# Editing a minibinder against a cytidylate kinase-like protein

The surface that this binder covers is a patch of helices and loops on a cytidylate kinase-like family protein from Anaerobiospirillum. The 85-residue minibinder meets it with its first and third helices.

Target sequence: MSNIVITISRQYGAAGREIAQKVAEKLGVNLYDRQLVHIAAAQLQIDQLDEAELLKLEKEVPPLGLNFTPFFSFGMRGEKPLNQQIFEAEAGVIARLARHESCVILGRCADFVLHNERNVLTVFIEASDKFRAERGVTSYQGKTLNDLKREDEKRALYYKHFTAQEFGDPLNYDLVVRSDKGTTDEIADSIVAYAKAFIK

Starting binder: MRRRRRREEEEFDRLTRSIMRFNERLVRGELSVDEALREAEELLRQLREFRRRTGDRAMKVLLRYKAKSLRRWARRYIREMRRRR

Structure prediction before any mutation:
Amino acid sequence: MSNIVITISRQYGAAGREIAQKVAEKLGVNLYDRQLVHIAAAQLQIDQLDEAELLKLEKEVPPLGLNFTPFFSFGMRGEKPLNQQIFEAEAGVIARLARHESCVILGRCADFVLHNERNVLTVFIEASDKFRAERGVTSYQGKTLNDLKREDEKRALYYKHFTAQEFGDPLNYDLVVRSDKGTTDEIADSIVAYAKAFIK
Amino acid sequence: MRRRRRREEEEFDRLTRSIMRFNERLVRGELSVDEALREAEELLRQLREFRRRTGDRAMKVLLRYKAKSLRRWARRYIREMRRRR
């Protein structure tokens, strides 16, 4: 029996992390989120940095990201930018996890990293502006809808930088789900059922 | 070096599958409180032993996370089973 791996990408404020956690609970599997940056940091021997520093480094777009793809030299003594090294280390961890266990992976372009794997369901979670605005108040310390959309733009830049694809494009995912159409538990049940039918 | 890494991968696989089987039994409600405690402690012992032996820093972090997750799952299950009495 193949492992069941579910990648979850989401709009900011669409309850994606809460749904991912419930999916993992219902399947009896681990959820990998911030753990990935710590595993990558240990591999790169930069684990003396705290989580906030690691997340900042992980998410930085190079200063020359003004509509240009960053250019890396080959065959030189220079090292790749640190954010690229972190991404590559995380991608390796993601690929390894998918081969060895059932799990849920939140973000980190895992849909792209695993897009050719048979045992993987890639999910994108979105919600209405109203739903997201309400969550900005309750769950994100009073962030406005515009703040949440700005965070989505950061996710989109990160995604495009590493994948050359558009974040949230339905063509990138096996399943697109509206989190405002039910409880987080009901949405999680639907994702689990779909994954069991899709991954045979 | 490559032989040691291969043996560690095989050990990681076997332990991971054992944890997955344990978790499946928790989800299905198939374990008594005593069985869940005993089996969780044995898996935690194996995780600690493997974490101590490996020289791979990334493996140490991953095994620590697996142990933390296993404790959380076992505690949640036991709490739920005791509430049903």

All structures and binding effects here are computed, not measured. Residues written like H100 are the target's, while "position 16" and the like refer to the binder. Each mutant is built on, and compared with, the best design so far.

## T to Y at position 16, N to S at position 23

Problem: Do these first-helix edits favour binding or disfavour it?

Solution: They strongly disfavour predicted binding. At position 16, T rests on E101; Y adds H100 and a hydrogen bond to the S102 backbone. S keeps N's bond to the G28 backbone but loses its packing. Positions 12 and 20 lose contacts too, so the bulky ring may displace its neighbours. Neither edit is kept.

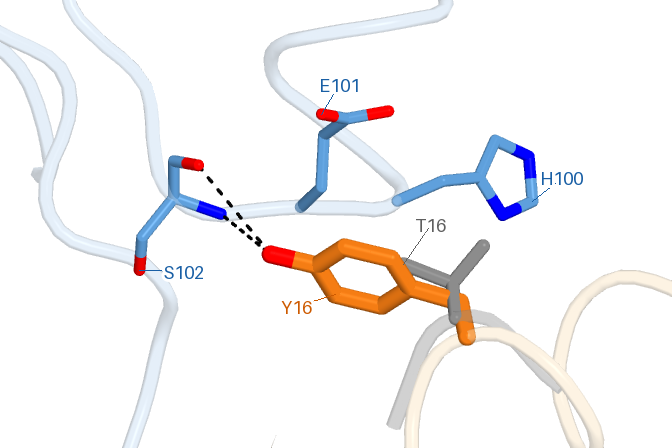
T to Y at position 16 near H100, E101 and S102, with the old side chain gray, the new orange and target residues blue. Only one of the repeated predictions is pictured each time, with dashes for its possible hydrogen bonds; some don't hold up in repeat predictions, and the text doesn't count them.

## F to Y at position 12, N to K at 23, R to E at 57, V to F at 61

Problem: Real talk, is this set bad news for binding?

Solution: Yes, predicted binding suffers badly, and it is dropped. The mutant has no reliable placement, so its contacts are unknown. R at position 57 formed a salt bridge with D47, which E would plausibly repel, but any of the four edits could contribute.

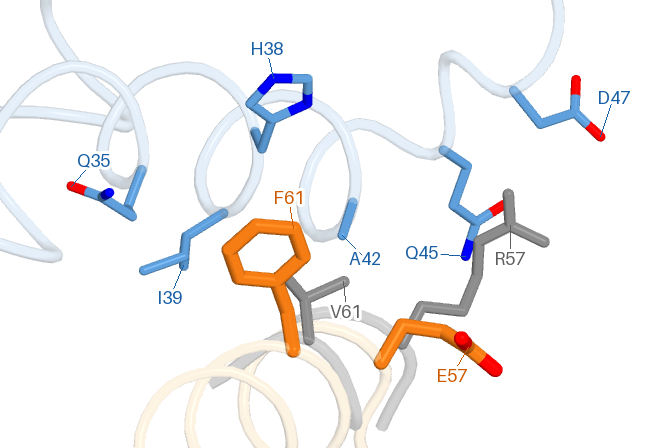
V to F at position 61 and R to E at 57, with H38, I39, A42 and D47.

## V to E at position 61, Y to E at 65, S to T at 69

Problem: Which direction does affinity move with these third-helix edits?

Solution: Far downward, by prediction, so they are discarded. The original side chains touch H38 and I39, Q35, and N30 respectively. With no trustworthy model of the mutant complex, contacts cannot identify the cause.

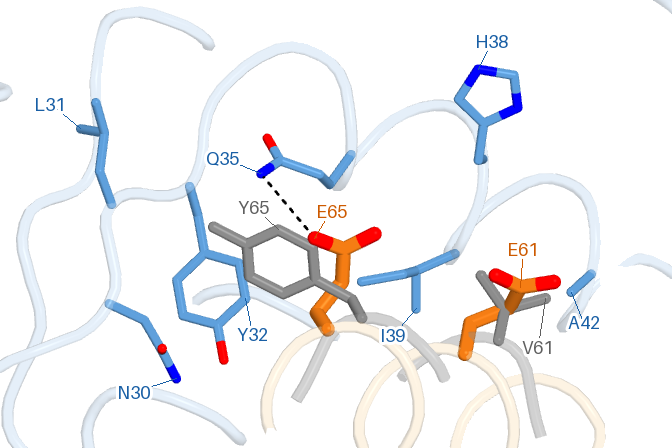
Y to E at position 65 and V to E at 61, with Q35, H38 and I39.

## A to Q at position 58, V to D at 61

Problem: Could this pair cost the binder some grip?

Solution: Yes, the modelled grip loosens, and the pair is left behind. Q trades A's contact with Q43 for hydrogen bonds to R96 and the I39 backbone. D still touches I39 and now bonds to H38. However, packing on H100, A42 and Y32 is lost elsewhere, and the new bonds may not repay the cost of pulling polar groups from water.

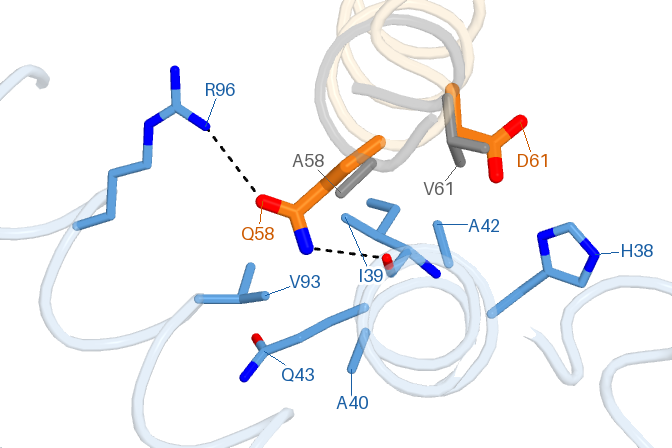
A to Q at position 58 and V to D at 61, with H38, I39, Q43 and R96.

## F to Y at position 12, V to L at 27, S to T at 69, R to K at 76

Problem: Do these conservative edits favour binding or disfavour it?

Solution: They favour predicted binding, and all four carry forward. Y keeps F's packing on H100, and its hydroxyl allows a hydrogen bond to E101. T packs against N30, where S made a hydrogen bond. K preserves the salt bridge with E25, and position 27 still only grazes the target. Position 9 loses its salt bridge with R96. The added bond may help, but no edit is isolated.

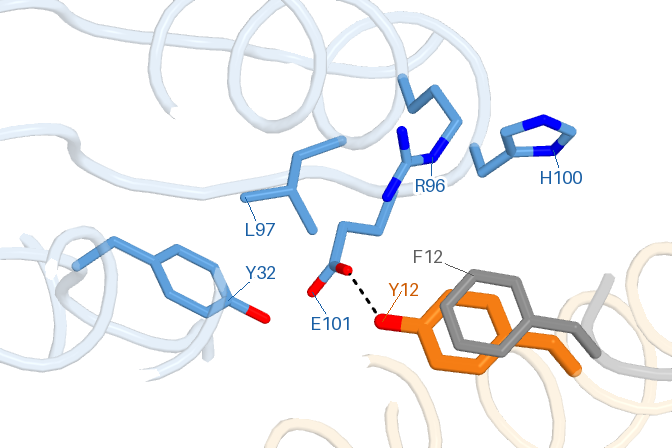
F to Y at position 12, with H100 and E101.

## V to E at position 61, R to E at 72

Problem: Are two new acids bad news for binding?

Solution: No, good news: predicted binding rises, and both stay. E at position 61 lies against H38 and I39, as V did, while position 72 gives up a marginal touch on Q21. These contacts do not explain the gain. They do suggest that E at position 61 was not solely responsible for its earlier mutant's loss.

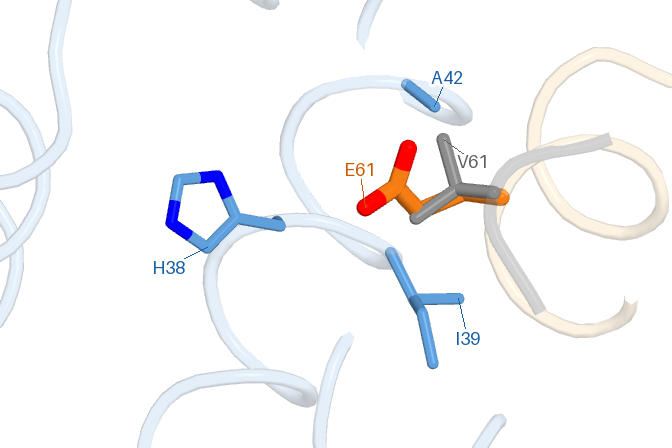
V to E at position 61, with H38, I39 and A42.

## E to Q at position 24, A to V at 58, W to K at 73

Problem: Which way does affinity move with this trio?

Solution: Upward, in the prediction, making this the best design so far. Q bonds to the L27 backbone, where E had no lasting contact. V extends A's packing from Q43 to R96. K exchanges W's packing on E25 and G28 for a bond to the V29 backbone. Unlike acids, Q and K can donate hydrogen bonds to backbone carbonyls, which may outweigh the packing lost at positions 61 and 62.

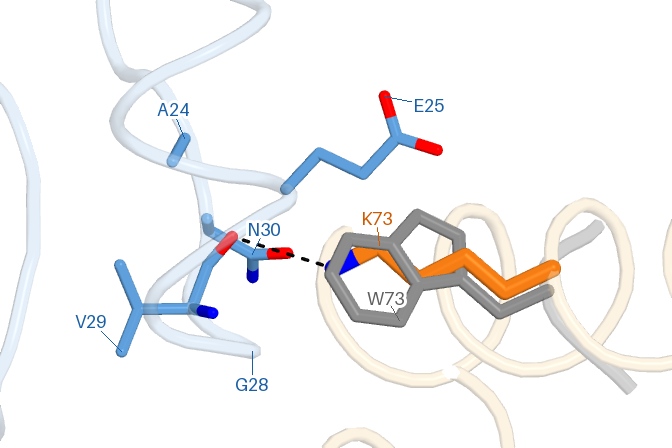
W to K at position 73, with E25, G28 and V29.

## D to E at position 56, L to T at 62

Problem: Could these edits weaken the binder's grip?

Solution: Yes, the predicted grip loosens sharply, and neither is retained. D, in a binder loop, paired with R96, and L packed on L97. The mutant's placement is uncertain, but the shorter, more polar T may cover L97 poorly.

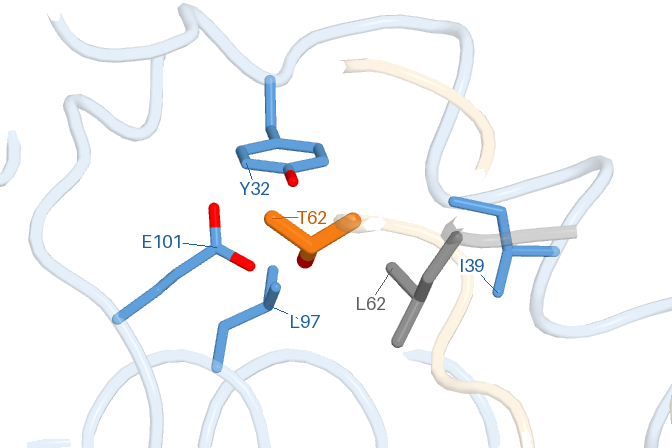
L to T at position 62, laid onto the earlier design's pose, with Y32, I39 and L97.

## Y to F at position 12, M to Q at 20, E to V at 61, K to F at 73

Problem: Does this combination favour binding or disfavour it?

Solution: It heavily disfavours computed binding and is set aside. Position 12 loses steady contact with H100 and E101. Q only brushes the target, where M packed on V29 and S102. V regains H38, and F at position 73 replaces the V29 backbone bond with packing. That added packing apparently cannot offset a loosened first helix.

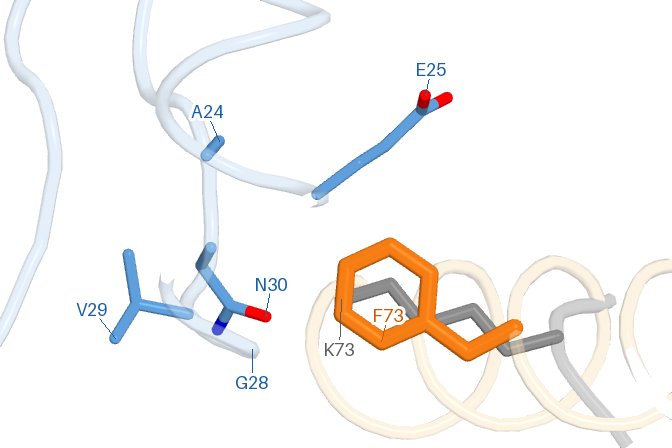
K to F at position 73, with E25, G28 and V29.

## Y to F at position 12, M to E at 20, Q to E at 24, T to S at 69

Problem: Real talk, are these swaps bad news for binding?

Solution: Yes, predicted binding suffers greatly, so none survives. F holds H100 but loses E101. E at position 20 swaps M's packing for a bond to the S102 backbone, while E at 24 lets go of L27. S bonds to N30 without T's packing. Position 73 also loses its V29 bond, so several losses probably add up.

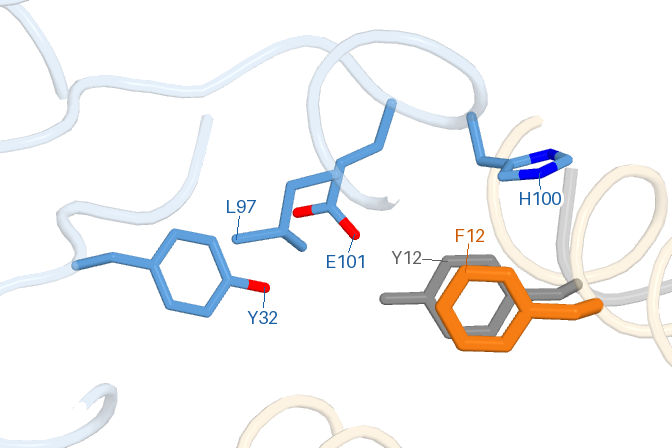
Y to F at position 12, with H100 and E101.

## D to N at position 13, V to I at 58, L to W at 62, T to N at 69

Problem: Where does affinity go with these edits?

Solution: Predicted affinity falls steeply, and the best design so far stands. D and T previously bonded to H100 and N30. No dependable complex emerges, though the larger I and W might crowd the area around Q43, R96 and L97.

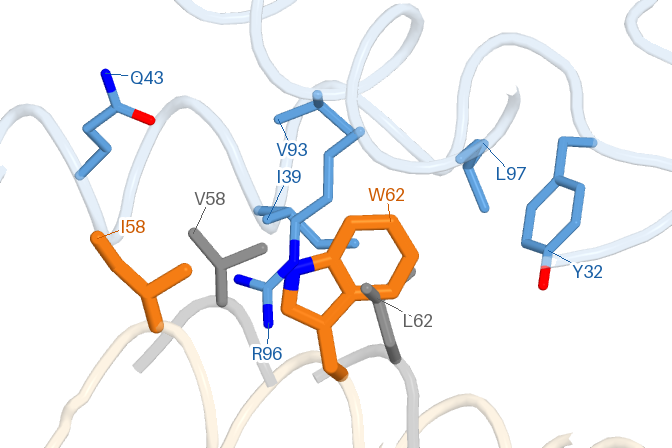
L to W at position 62 and V to I at 58, with Q43, R96 and L97.

## Y to L at position 65, K to R at 66

Problem: Could these neighbouring edits cost some grip?

Solution: Yes, much of the modelled grip, so they are dropped. Y spans N30, Y32 and Q35 and bonds to the L31 backbone; L reaches only Y32. R keeps K's salt bridge with E101 and adds a bond to Y32, but position 12 loses its E101 bond and H100 packing. Both the smaller L and the bulkier R could be costly.

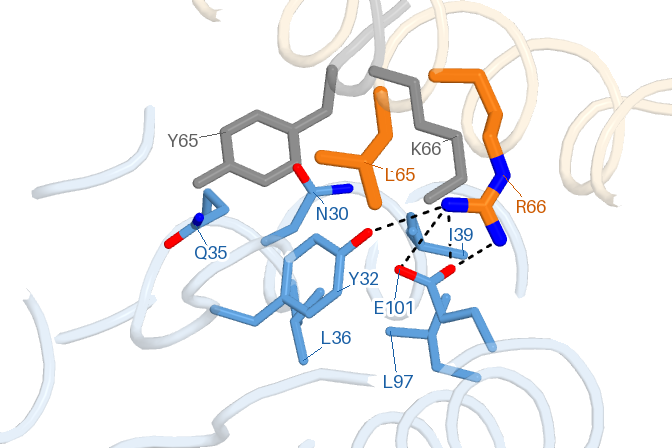
Y to L at position 65 and K to R at 66, with N30, Y32, Q35 and E101.

## E to L at position 9, D to F at 13, Y to E at 65, K to P at 66

Problem: Do these changes favour binding or disfavour it?

Solution: They disfavour predicted binding by a wide margin and are discarded. The complex cannot be modelled with confidence. Positions 9 and 13 both touched H100, and position 65 loses its broad ring. P cannot form the E101 salt bridge and may also distort the third helix.

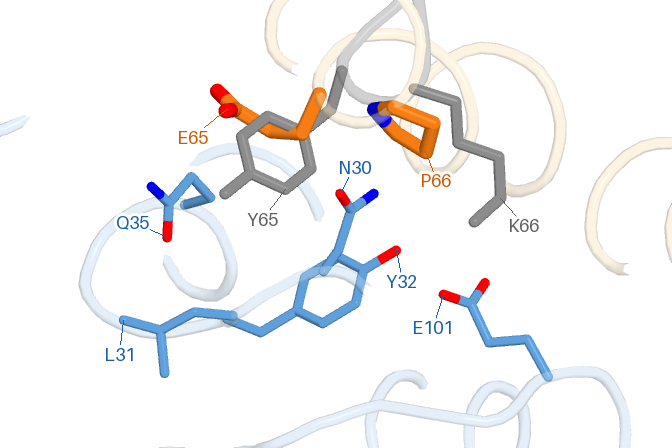
Y to E at position 65 and K to P at 66, laid onto the earlier design's pose, with N30, Y32 and E101.

## Y to F at position 12, N to H at 23, T to D at 69

Problem: Is this trio bad news for binding?

Solution: Yes, computed binding suffers severely, and it is not kept. F still packs on H100 and H on G28, but their hydrogen bonds to E101 and the G28 backbone vanish. D hardly reaches N30. Losing three polar anchors together is a plausible explanation.

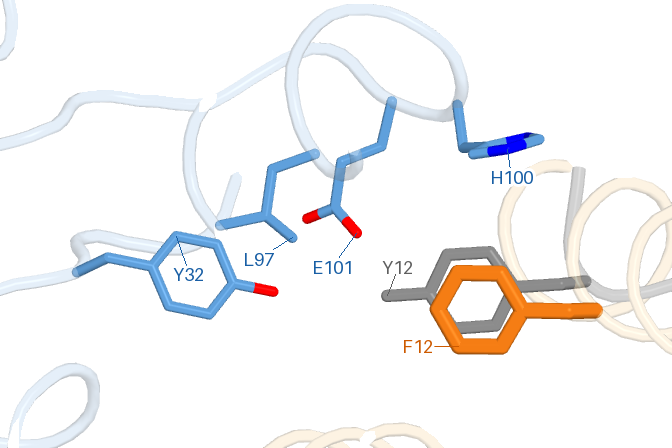
Y to F at position 12, with L97, H100 and E101.

## Y to L at position 65, K to E at 66

Problem: Which direction does affinity take with this pair?

Solution: Sharply downward, as predicted, and both edits are dropped. No convincing bound arrangement appears. L lacks Y's ring and hydroxyl, and E would put a negative charge where K paired with E101, probably causing repulsion.

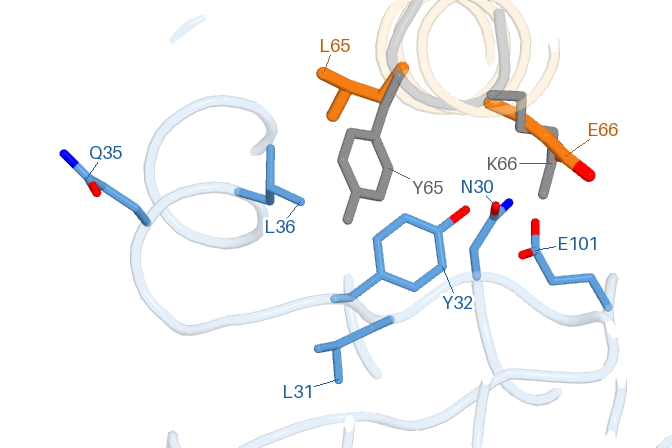
Y to L at position 65 and K to E at 66, with N30, Y32 and E101.

## What this target wants from a binder

The overall best design is the mutant that introduced Q at position 24, V at 58 and K at 73. It inherits Y at 12, L at 27, E at 61 and 72, T at 69 and K at 76. Its predicted binding is far better than the start's, and its interface is modelled with confidence.

Final binder: MRRRRRREEEEYDRLTRSIMRFNQRLLRGELSVDEALREAEELLRQLREFRRRTGDRVMKELLRYKAKTLREKARKYIREMRRRR

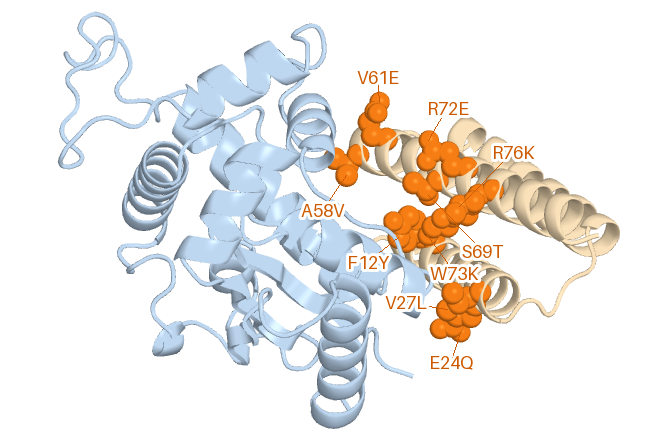
The final complex, target pale blue and binder pale orange, with side chains that differ from the start as orange spheres.

Because edits came in groups, preferences at single positions are inferences. On the first helix, the predictions favour Y at position 12 and D at 13 to hold H100 and E101, a small T at 16, and a nonpolar M at 20 against V29. Amides at positions 23 and 24 suit the backbone of G28 and L27.

On the third helix, they favour R at position 57 and K at 66 opposite D47 and E101, with D at 56 in the preceding loop facing R96. Moderate nonpolar side chains at positions 58 and 62 cover Q43, R96 and L97, and position 61 accepts E beside I39. Y at position 65, T at 69 and K at 73 supply hydrogen bonds along V29 to L31.

The predictions argue against reversing the charge at position 57 or 66, replacing Y at 12 or 65, greatly resizing position 62, and putting proline in the contact helix.